The target is methylated-DNA--protein-cysteine methyltransferase.

Target sequence: MLTCTVDTQFGRLTLREEAGALVSVSWGSAAREDASELLQRASLQVSEYDQGARQQFDLPVRIRGSAFQRAVCDAICAIPFGDTCTYGDIARALGVPAQAVGQACGANPIPIIIPCHRVMGAKGLTGFSGVGGVETKVALLRHEGAAGLLI

Starting binder: SEEVERRVREIVREVFERNPGASLEELFERAEAEFRRLAEERGLSEDERIYYRAKAMIAIFLLHRRREARRNQ

The predicted pose of the binder on its target:
């Protein structure tokens, strides 16, 4: 397990790498600062996103969830910067209850890079797994200029 | 695999492009049928079927939504 810390307007993030892929993003300082090609790329891309210079990540990720969770996470990555979908939209596409989509979103181990903040409830904002919860999700969506926050 | 991933993208593109007037439900039905053929042809496991089907359906949904957004402009 390799780790590094990146400071952003959304908080201090710990990036974790295992076997050549990112496996988690969490809030807080890493216990140690490791150097790797992937962590350097990830730190740079996160900083570029934070500064408004990047809208898409190009980083290898690994989700240790079910095939369903991995597919939901992969599909969330297809939601463009500045756009949103509802849990119901995704549920309709998959033929599953919206609760199952919400559970997959809530279990996202790599927030921001896998942009679960772009998934909304039918009435607007819902919870977020990152530190600060809904307020961090609001900050991310405002950073992106997402239409869901114009109300 | 890369080959299955490529085939899924082709299914999505062909279903979406060849059916410009189709409802979302029609697009889902056509994509499902094509995906089932692929899954049988390649002998996909249950986990692979869940994963790739989900990717196909989400891709269809997002493309359809983008098309509908253009029509409303």
């Amino acid at each position: 397990m390799l780790t590094c810390t990146v400071d952003t307007q959304f908080g201090r993030l710990t990036l974790r790498e295992e076997a050549g892929a990112l496996v988690s993003v969490s809030w807080g300082s890493a216990a140690r600062e490791d150097a790797s090609e992937l962590l350097q790329r990830a730190s740079l891309q996160v900083s570029e996103y934070d500064q408004g210079a990047r809208q898409q990540f190009d980083l290898p990720v690994r989700i240790r969830g079910s095939a369903f969770q991995r597919a939901v996470c992969d599909a969330i990555c297809a939601i463009p910067f500045g756009d949103t979908c509802t849990y119901g939209d995704i549920a309709r596409a998959l033929g599953v209850p919206a609760q199952a989509v919400g559970q997959a979103c809530g279990a996202n181990p790599i927030p921001i890079i896998i942009p679960c903040h772009r998934v909304m409830g039918a009435k607007g904002l819902t919870g977020f797994s990152g530190v600060g919860g809904v307020e961090t999700k609001v900050a991310l969506l405002r950073h992106e200029g997402a239409a869901g926050l114009l109300i | 695999s890369e080959e299955v991933e490529r085939r899924v993208r082709e299914i999505v593109r062909e279903v979406f492009e060849r059916n410009p007037g189709a409802s979302l439900e029609e697009l889902f039905e056509r994509a499902e049928a094509e995906f089932r053929r692929l899954a049988e042809e390649r002998g996909l496991s249950e986990d692979e079927r869940i994963y790739y089907r989900a990717k196909a359906m989400i891709a269809i949904f997002l493309l359809h939504r983008r098309r509908e957004a253009r029509r409303n402009q």

All structures and mutation effects here come from computational predictions, not measurements.

Would the binder be predicted to bind better or worse after N19Y/K55R? Its loop residue Asn19 has no steady target contact, while Lys55 forms a salt bridge with target Asp74.

Result: Worse, so the starting design remains the baseline. Tyr19 makes no steady contact either, and Arg55 only grazes Asp74. Binder Ile58 gains target Ala93, while binder Leu24 loses target Arg92. The lost salt bridge may matter, but neither mutation is isolated.

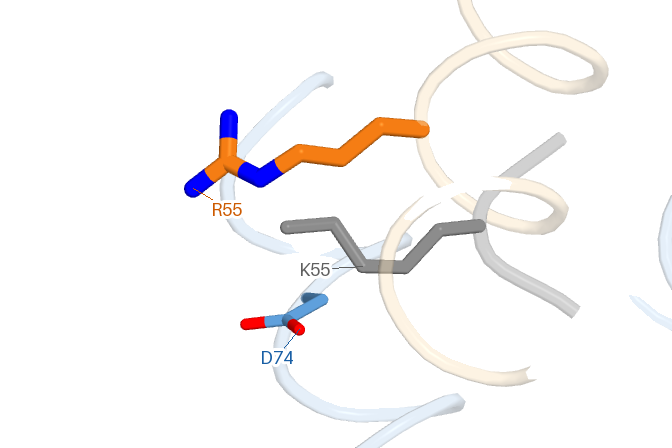
K55R beside target Asp74, with the old side chain gray, the new one orange and target residues blue. These views use one predicted model apiece and draw its polar contacts as dashes; the text follows the consensus of the predictions, so the two can differ.

Is the R65N mutant expected to be a worse binder than the baseline? Binder Arg65 forms a salt bridge with target Asp83 and hydrogen-bonds to the backbone of target Thr84.

Result: Yes, far worse, with no reliable bound arrangement. Asparagine is neutral and probably too short to replace those links.

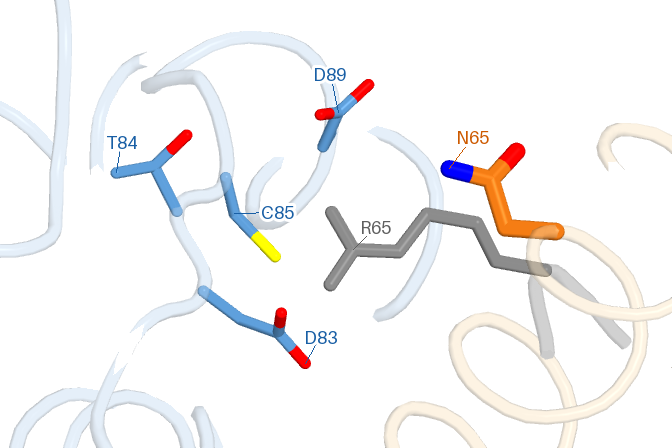
R65N near target Asp83, Thr84, Cys85 and Asp89.

Does the E5L mutant hold the target more tightly? Glu5, in the binder's first helix, lies near the similarly negative target Asp74.

Result: Seemingly not; its predicted grip loosens. Leu5 finds no steady partner. Removing a repulsion might be expected to help, so the contacts do not explain this loss.

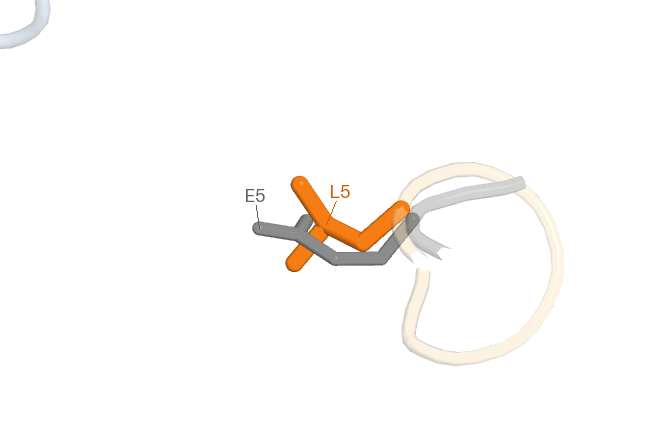
E5L, with the old binder laid onto the new pose and no target residue close enough to draw.

Would F61N improve or weaken modelled binding? Phe61, in the binder's third helix, rests against target Asp89.

Result: It weakens it greatly, leaving the binder's placement uncertain. A small polar amide probably cannot supply the ring's broad packing surface.

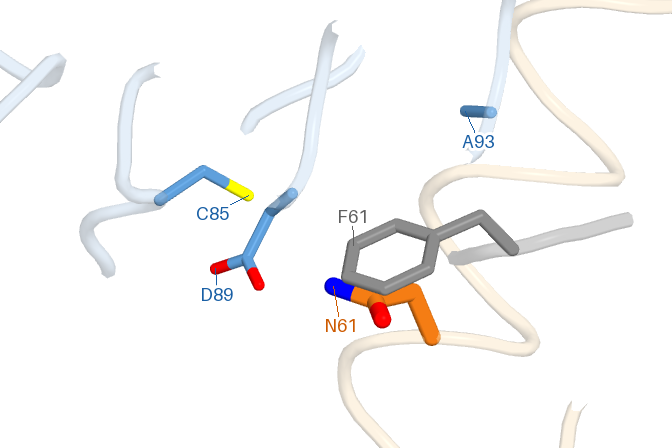
F61N near target Cys85, Asp89 and Ala93.

Is the binder predicted to be worse after F61Y, which adds a hydroxyl to that same ring beside target Asp89?

Result: Yes, it is worse, and no dependable pose emerges. Keeping an aromatic ring appears less costly than losing it, but the hydroxyl's penalty is unexplained.

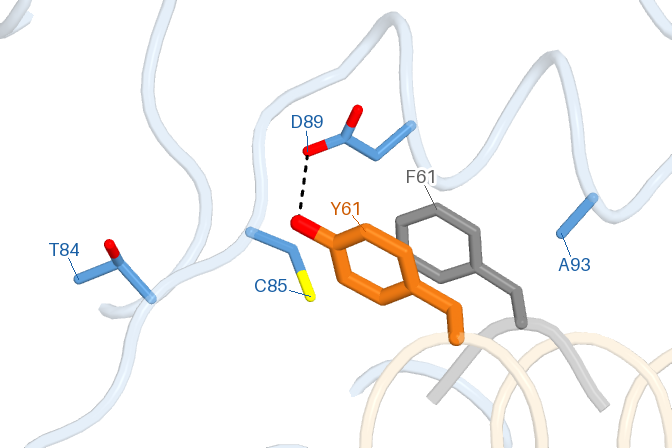
F61Y near target Thr84, Cys85, Asp89 and Ala93.

Does the A54V/F61Y mutant grip more tightly? In the binder's third helix, Ala54 only brushes target Ala71 and Leu94, while Phe61 lies against target Asp89.

Result: Seemingly yes; the predicted gain is large, and this becomes the baseline. Val54 nestles among target Phe68, Ala71, Val72 and Leu94. Tyr61 meets target Cys85 and Asp89, hydrogen-bonding to the latter. Binder Lys55 gains target Ala71 and binder Leu62 gains target Ile79, while binder Leu24 and Phe28 leave target Arg92. Since F61Y alone hurts, valine probably drives the gain by filling a hydrophobic gap, perhaps steadying the helix enough for tyrosine to bond.

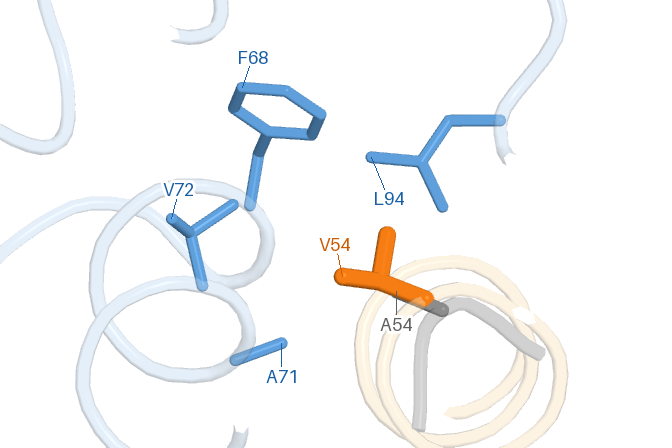
A54V among target Phe68, Ala71, Val72 and Leu94.

Would predicted binding be better or worse after D47K/Y51E? Early in the binder's third helix, Asp47 touches target Ala67, while Tyr51 covers target Arg70 and Ala71 and hydrogen-bonds to target Asp74.

Result: Much worse, apparently, with no convincing complex. Glutamate gives up the ring and may repel Asp74, though the charge reversal at position 47 could also contribute.

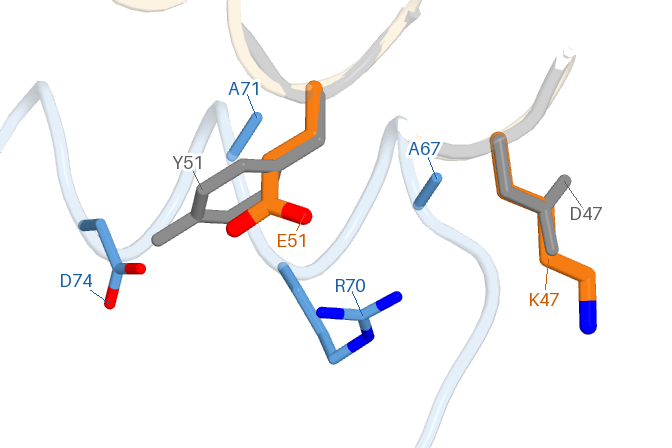
D47K/Y51E laid onto the baseline pose, near target Ala67, Arg70, Ala71 and Asp74.

Is the binder expected to be worse than the baseline after K55R alone? Its Lys55 now lies against target Ala71 and Asp74.

Result: No, it is predicted to bind better, and K55R joins the baseline. Arg55 keeps only the Ala71 contact, so the contacts offer no clear reason. The earlier loss with K55R might reflect either N19Y or the absence of Val54 and Tyr61.

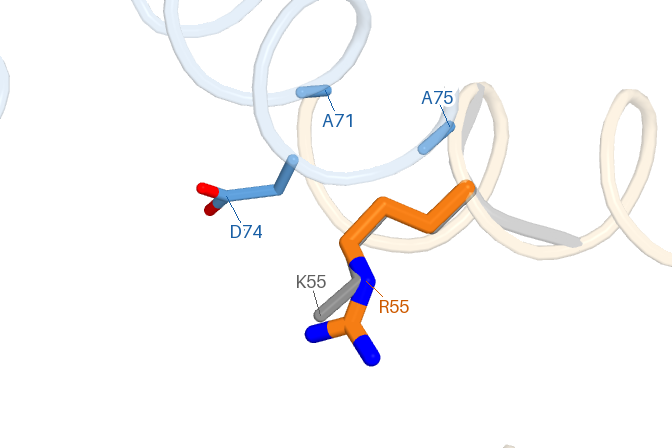
K55R near target Ala71, Asp74 and Ala75.

Does the R53K/R65Q mutant hold on more firmly? Binder Arg53 hydrogen-bonds to the backbone of target Leu94, and binder Arg65 now touches target Cys85 as well as Asp83 and Thr84.

Result: Seemingly not; its modelled grip loosens sharply, and its position is unresolved. Lysine keeps the charge but lacks arginine's reach and bonding geometry, while glutamine cannot form a salt bridge. Either could be responsible.

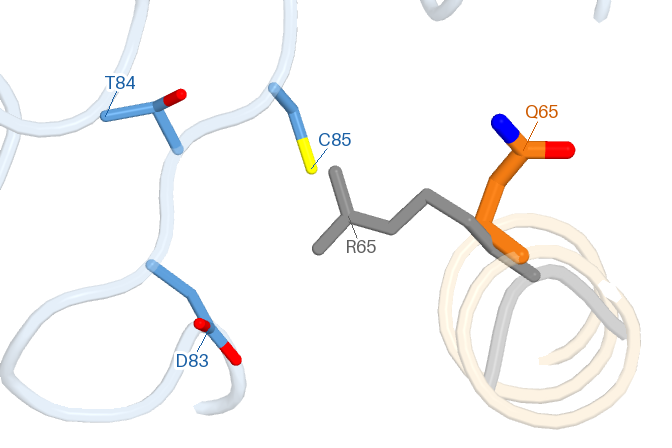
R65Q near target Asp83, Thr84 and Cys85.

Would F28Y/Y61H raise or lower predicted affinity? Phe28, in the binder's second helix, touches target Ala93, while binder Tyr61 engages target Cys85 and Asp89.

Result: It lowers it greatly, and the binder cannot be placed reliably. Histidine may be too short to reproduce tyrosine's hydrogen bond, and the new hydroxyl at position 28 may fit poorly.

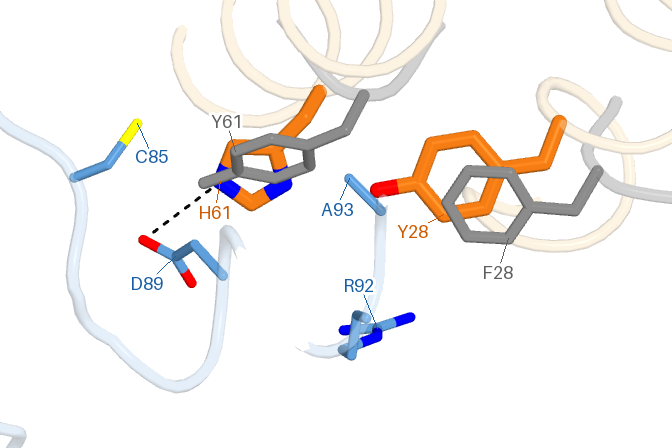
F28Y/Y61H near target Cys85, Asp89, Arg92 and Ala93.

Is the F28Y/R55Q mutant a worse binder than the baseline? Binder Phe28 and Arg55 rest on target Ala93 and Ala71, respectively.

Result: Yes, it is predicted to be far worse, with no trustworthy pose. Burying a hydroxyl could be costly, as could removing a positive charge near target Asp74; the two effects cannot be separated.

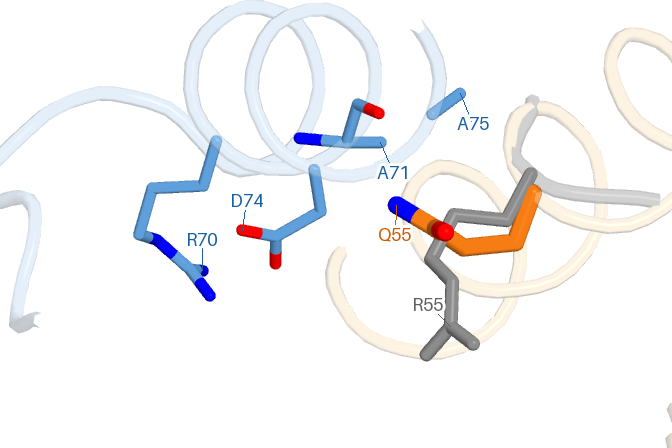
R55Q laid onto the baseline pose, near target Arg70, Ala71, Asp74 and Ala75.

Does the I58L/L62Y mutant cling more tightly? In the binder's third helix, Ile58 sits against target Ala75, Ile90 and Leu94, and Leu62 against target Ala78 and Ile79.

Result: Seemingly not; its computed hold is much weaker. Leu58 keeps the same partners, but Tyr62 merely skims Ala78. Binder Met57 loses target Leu94, and binder Tyr61 trades target Cys85 for Ala93. The bulky Tyr62 may disturb neighboring packing, although altered branching at position 58 could matter too.

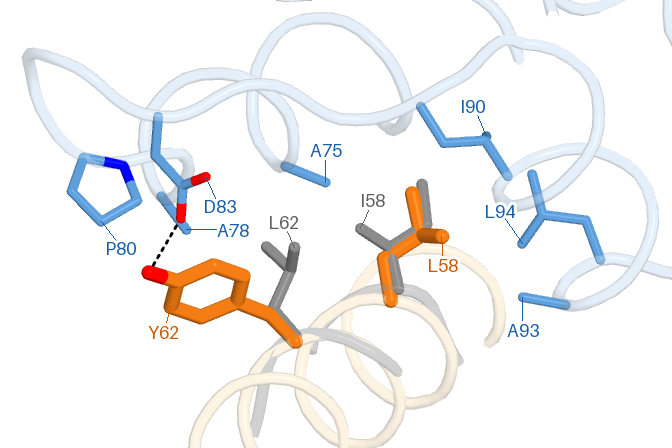
I58L/L62Y near target Ala75, Ala78, Ile90 and Leu94.

Would the binder be expected to fare better or worse with F28Y/D47L? Its Phe28 contacts target Ala93, and its Asp47 contacts target Ala67.

Result: Far worse, without a well-defined complex. Every mutant carrying F28Y has done badly, which casts suspicion on it without isolating it. Aspartate often stabilizes the start of a helix, so losing Asp47 may also hurt.

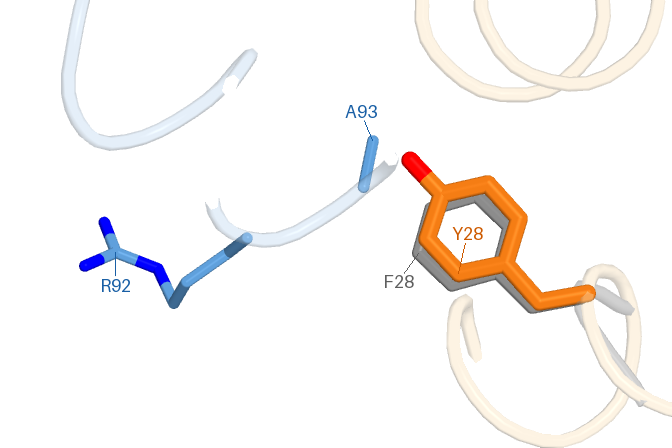
F28Y laid onto the baseline pose, near target Arg92 and Ala93.

Is the binder worse after R53F? Its Arg53, in the third helix, donates a hydrogen bond to the backbone of target Leu94.

Result: Yes, predicted binding is far worse. Phe53 makes no lasting target contact. Its ring cannot donate that hydrogen bond, which suggests the backbone link is important.

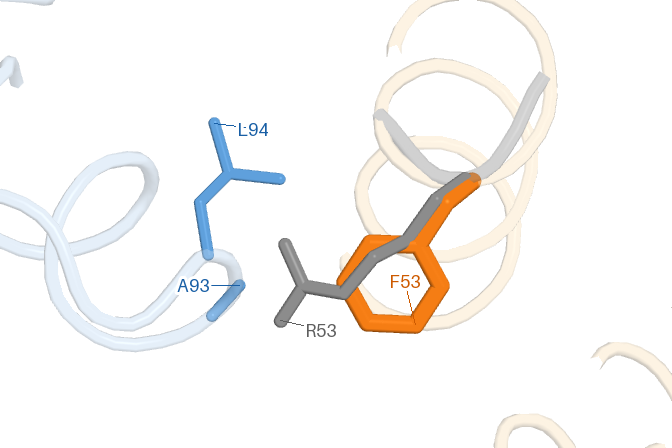
R53F near target Ala93 and Leu94.

Does the R65L mutant take a firmer hold? Binder Arg65, late in the third helix, pairs with target Asp83, bonds to target Thr84 and leans on target Cys85.

Result: Seemingly not; its predicted grip is far looser, with no clear docking position. Hydrophobic leucine fares poorly, as polar asparagine does, pointing to a need for arginine's charge and reach.

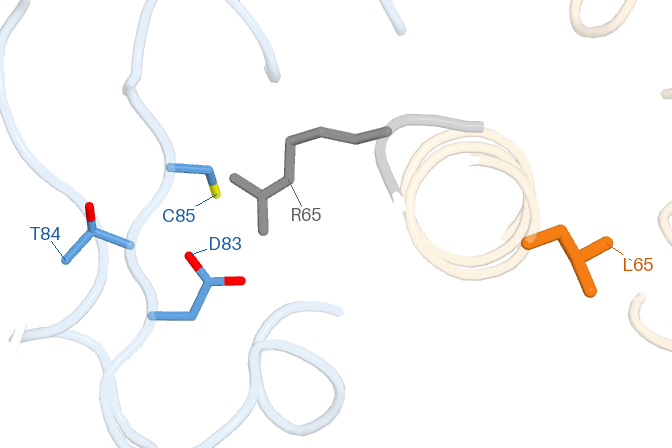
R65L laid onto the baseline pose, near target Asp83, Thr84 and Cys85.

Would modelled binding strengthen or weaken after F28A/D47L? Binder Phe28 lies on target Ala93, and binder Asp47 on target Ala67.

Result: It weakens greatly, and the bound arrangement is uncertain. Removing the ring may leave a cavity, but D47L, shared with an earlier losing mutant, could equally be the cause.

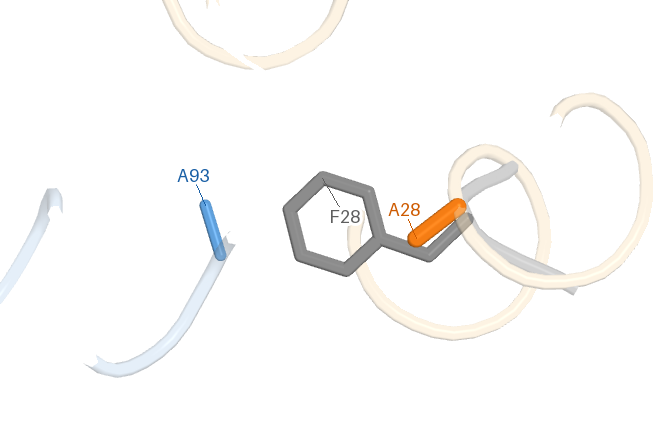
F28A laid onto the baseline pose, beside target Ala93.

Is the I58Y/R65Q mutant a poorer binder than the baseline? Binder Ile58 fits among target Ala75, Ile90 and Leu94, while binder Arg65 holds the target loop from Asp83 to Cys85.

Result: Yes, it is predicted to be far poorer, with no credible placement. Tyrosine may overcrowd the hydrophobic patch, but the single mutations at position 65 suggest that losing arginine could be enough.

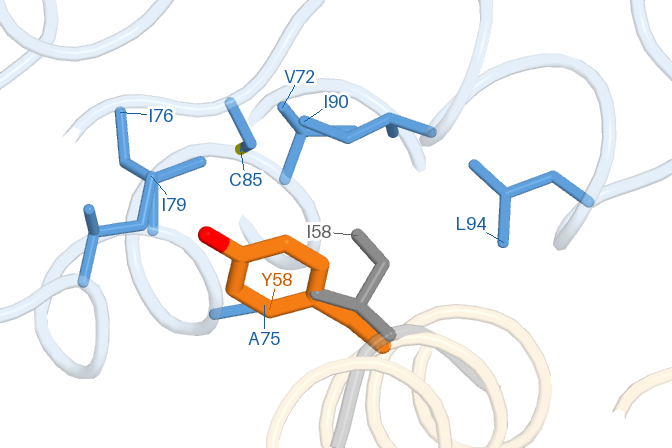
I58Y near target Val72, Ala75, Ile79, Ile90 and Leu94.

The best design carries A54V/K55R/F61Y and is predicted to bind far better than the starting binder.

Final sequence: SEEVERRVREIVREVFERNPGASLEELFERAEAEFRRLAEERGLSEDERIYYRVRAMIAIYLLHRRREARRNQ

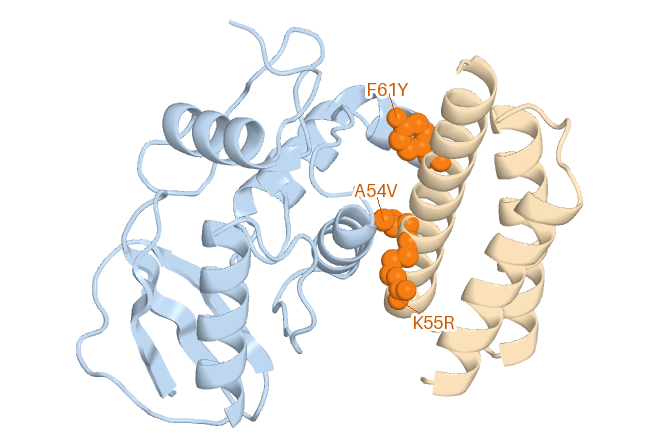
The final complex, with the target pale blue, the binder pale orange and the mutated side chains as orange spheres.

What does this target want from a binder? The predictions favor a helix with a snug aliphatic center: Val54 against target Phe68, Ala71, Val72 and Leu94, Ile58 against target Ala75, Ile90 and Leu94, and Leu62 against target Ala78 and Ile79. Binder Phe28, Ile50 and Met57 extend that packing.

Around it, they favor long hydrogen-bonding side chains: Arg53 for the target's Leu94 backbone, Arg65 for target Asp83 and Thr84, and Tyr51 for target Asp74. Binder Tyr61, which bonds to target Asp89, and binder Arg55 appear in improved designs only alongside Val54.

The predictions argue most directly against replacing binder Arg53 or Arg65, putting a small polar residue at position 61, or exchanging Glu5 for leucine. Tyrosine at binder positions 28, 58 or 62, and replacements of Asp47 or Tyr51, also look unfavorable, though that evidence comes only from paired mutations.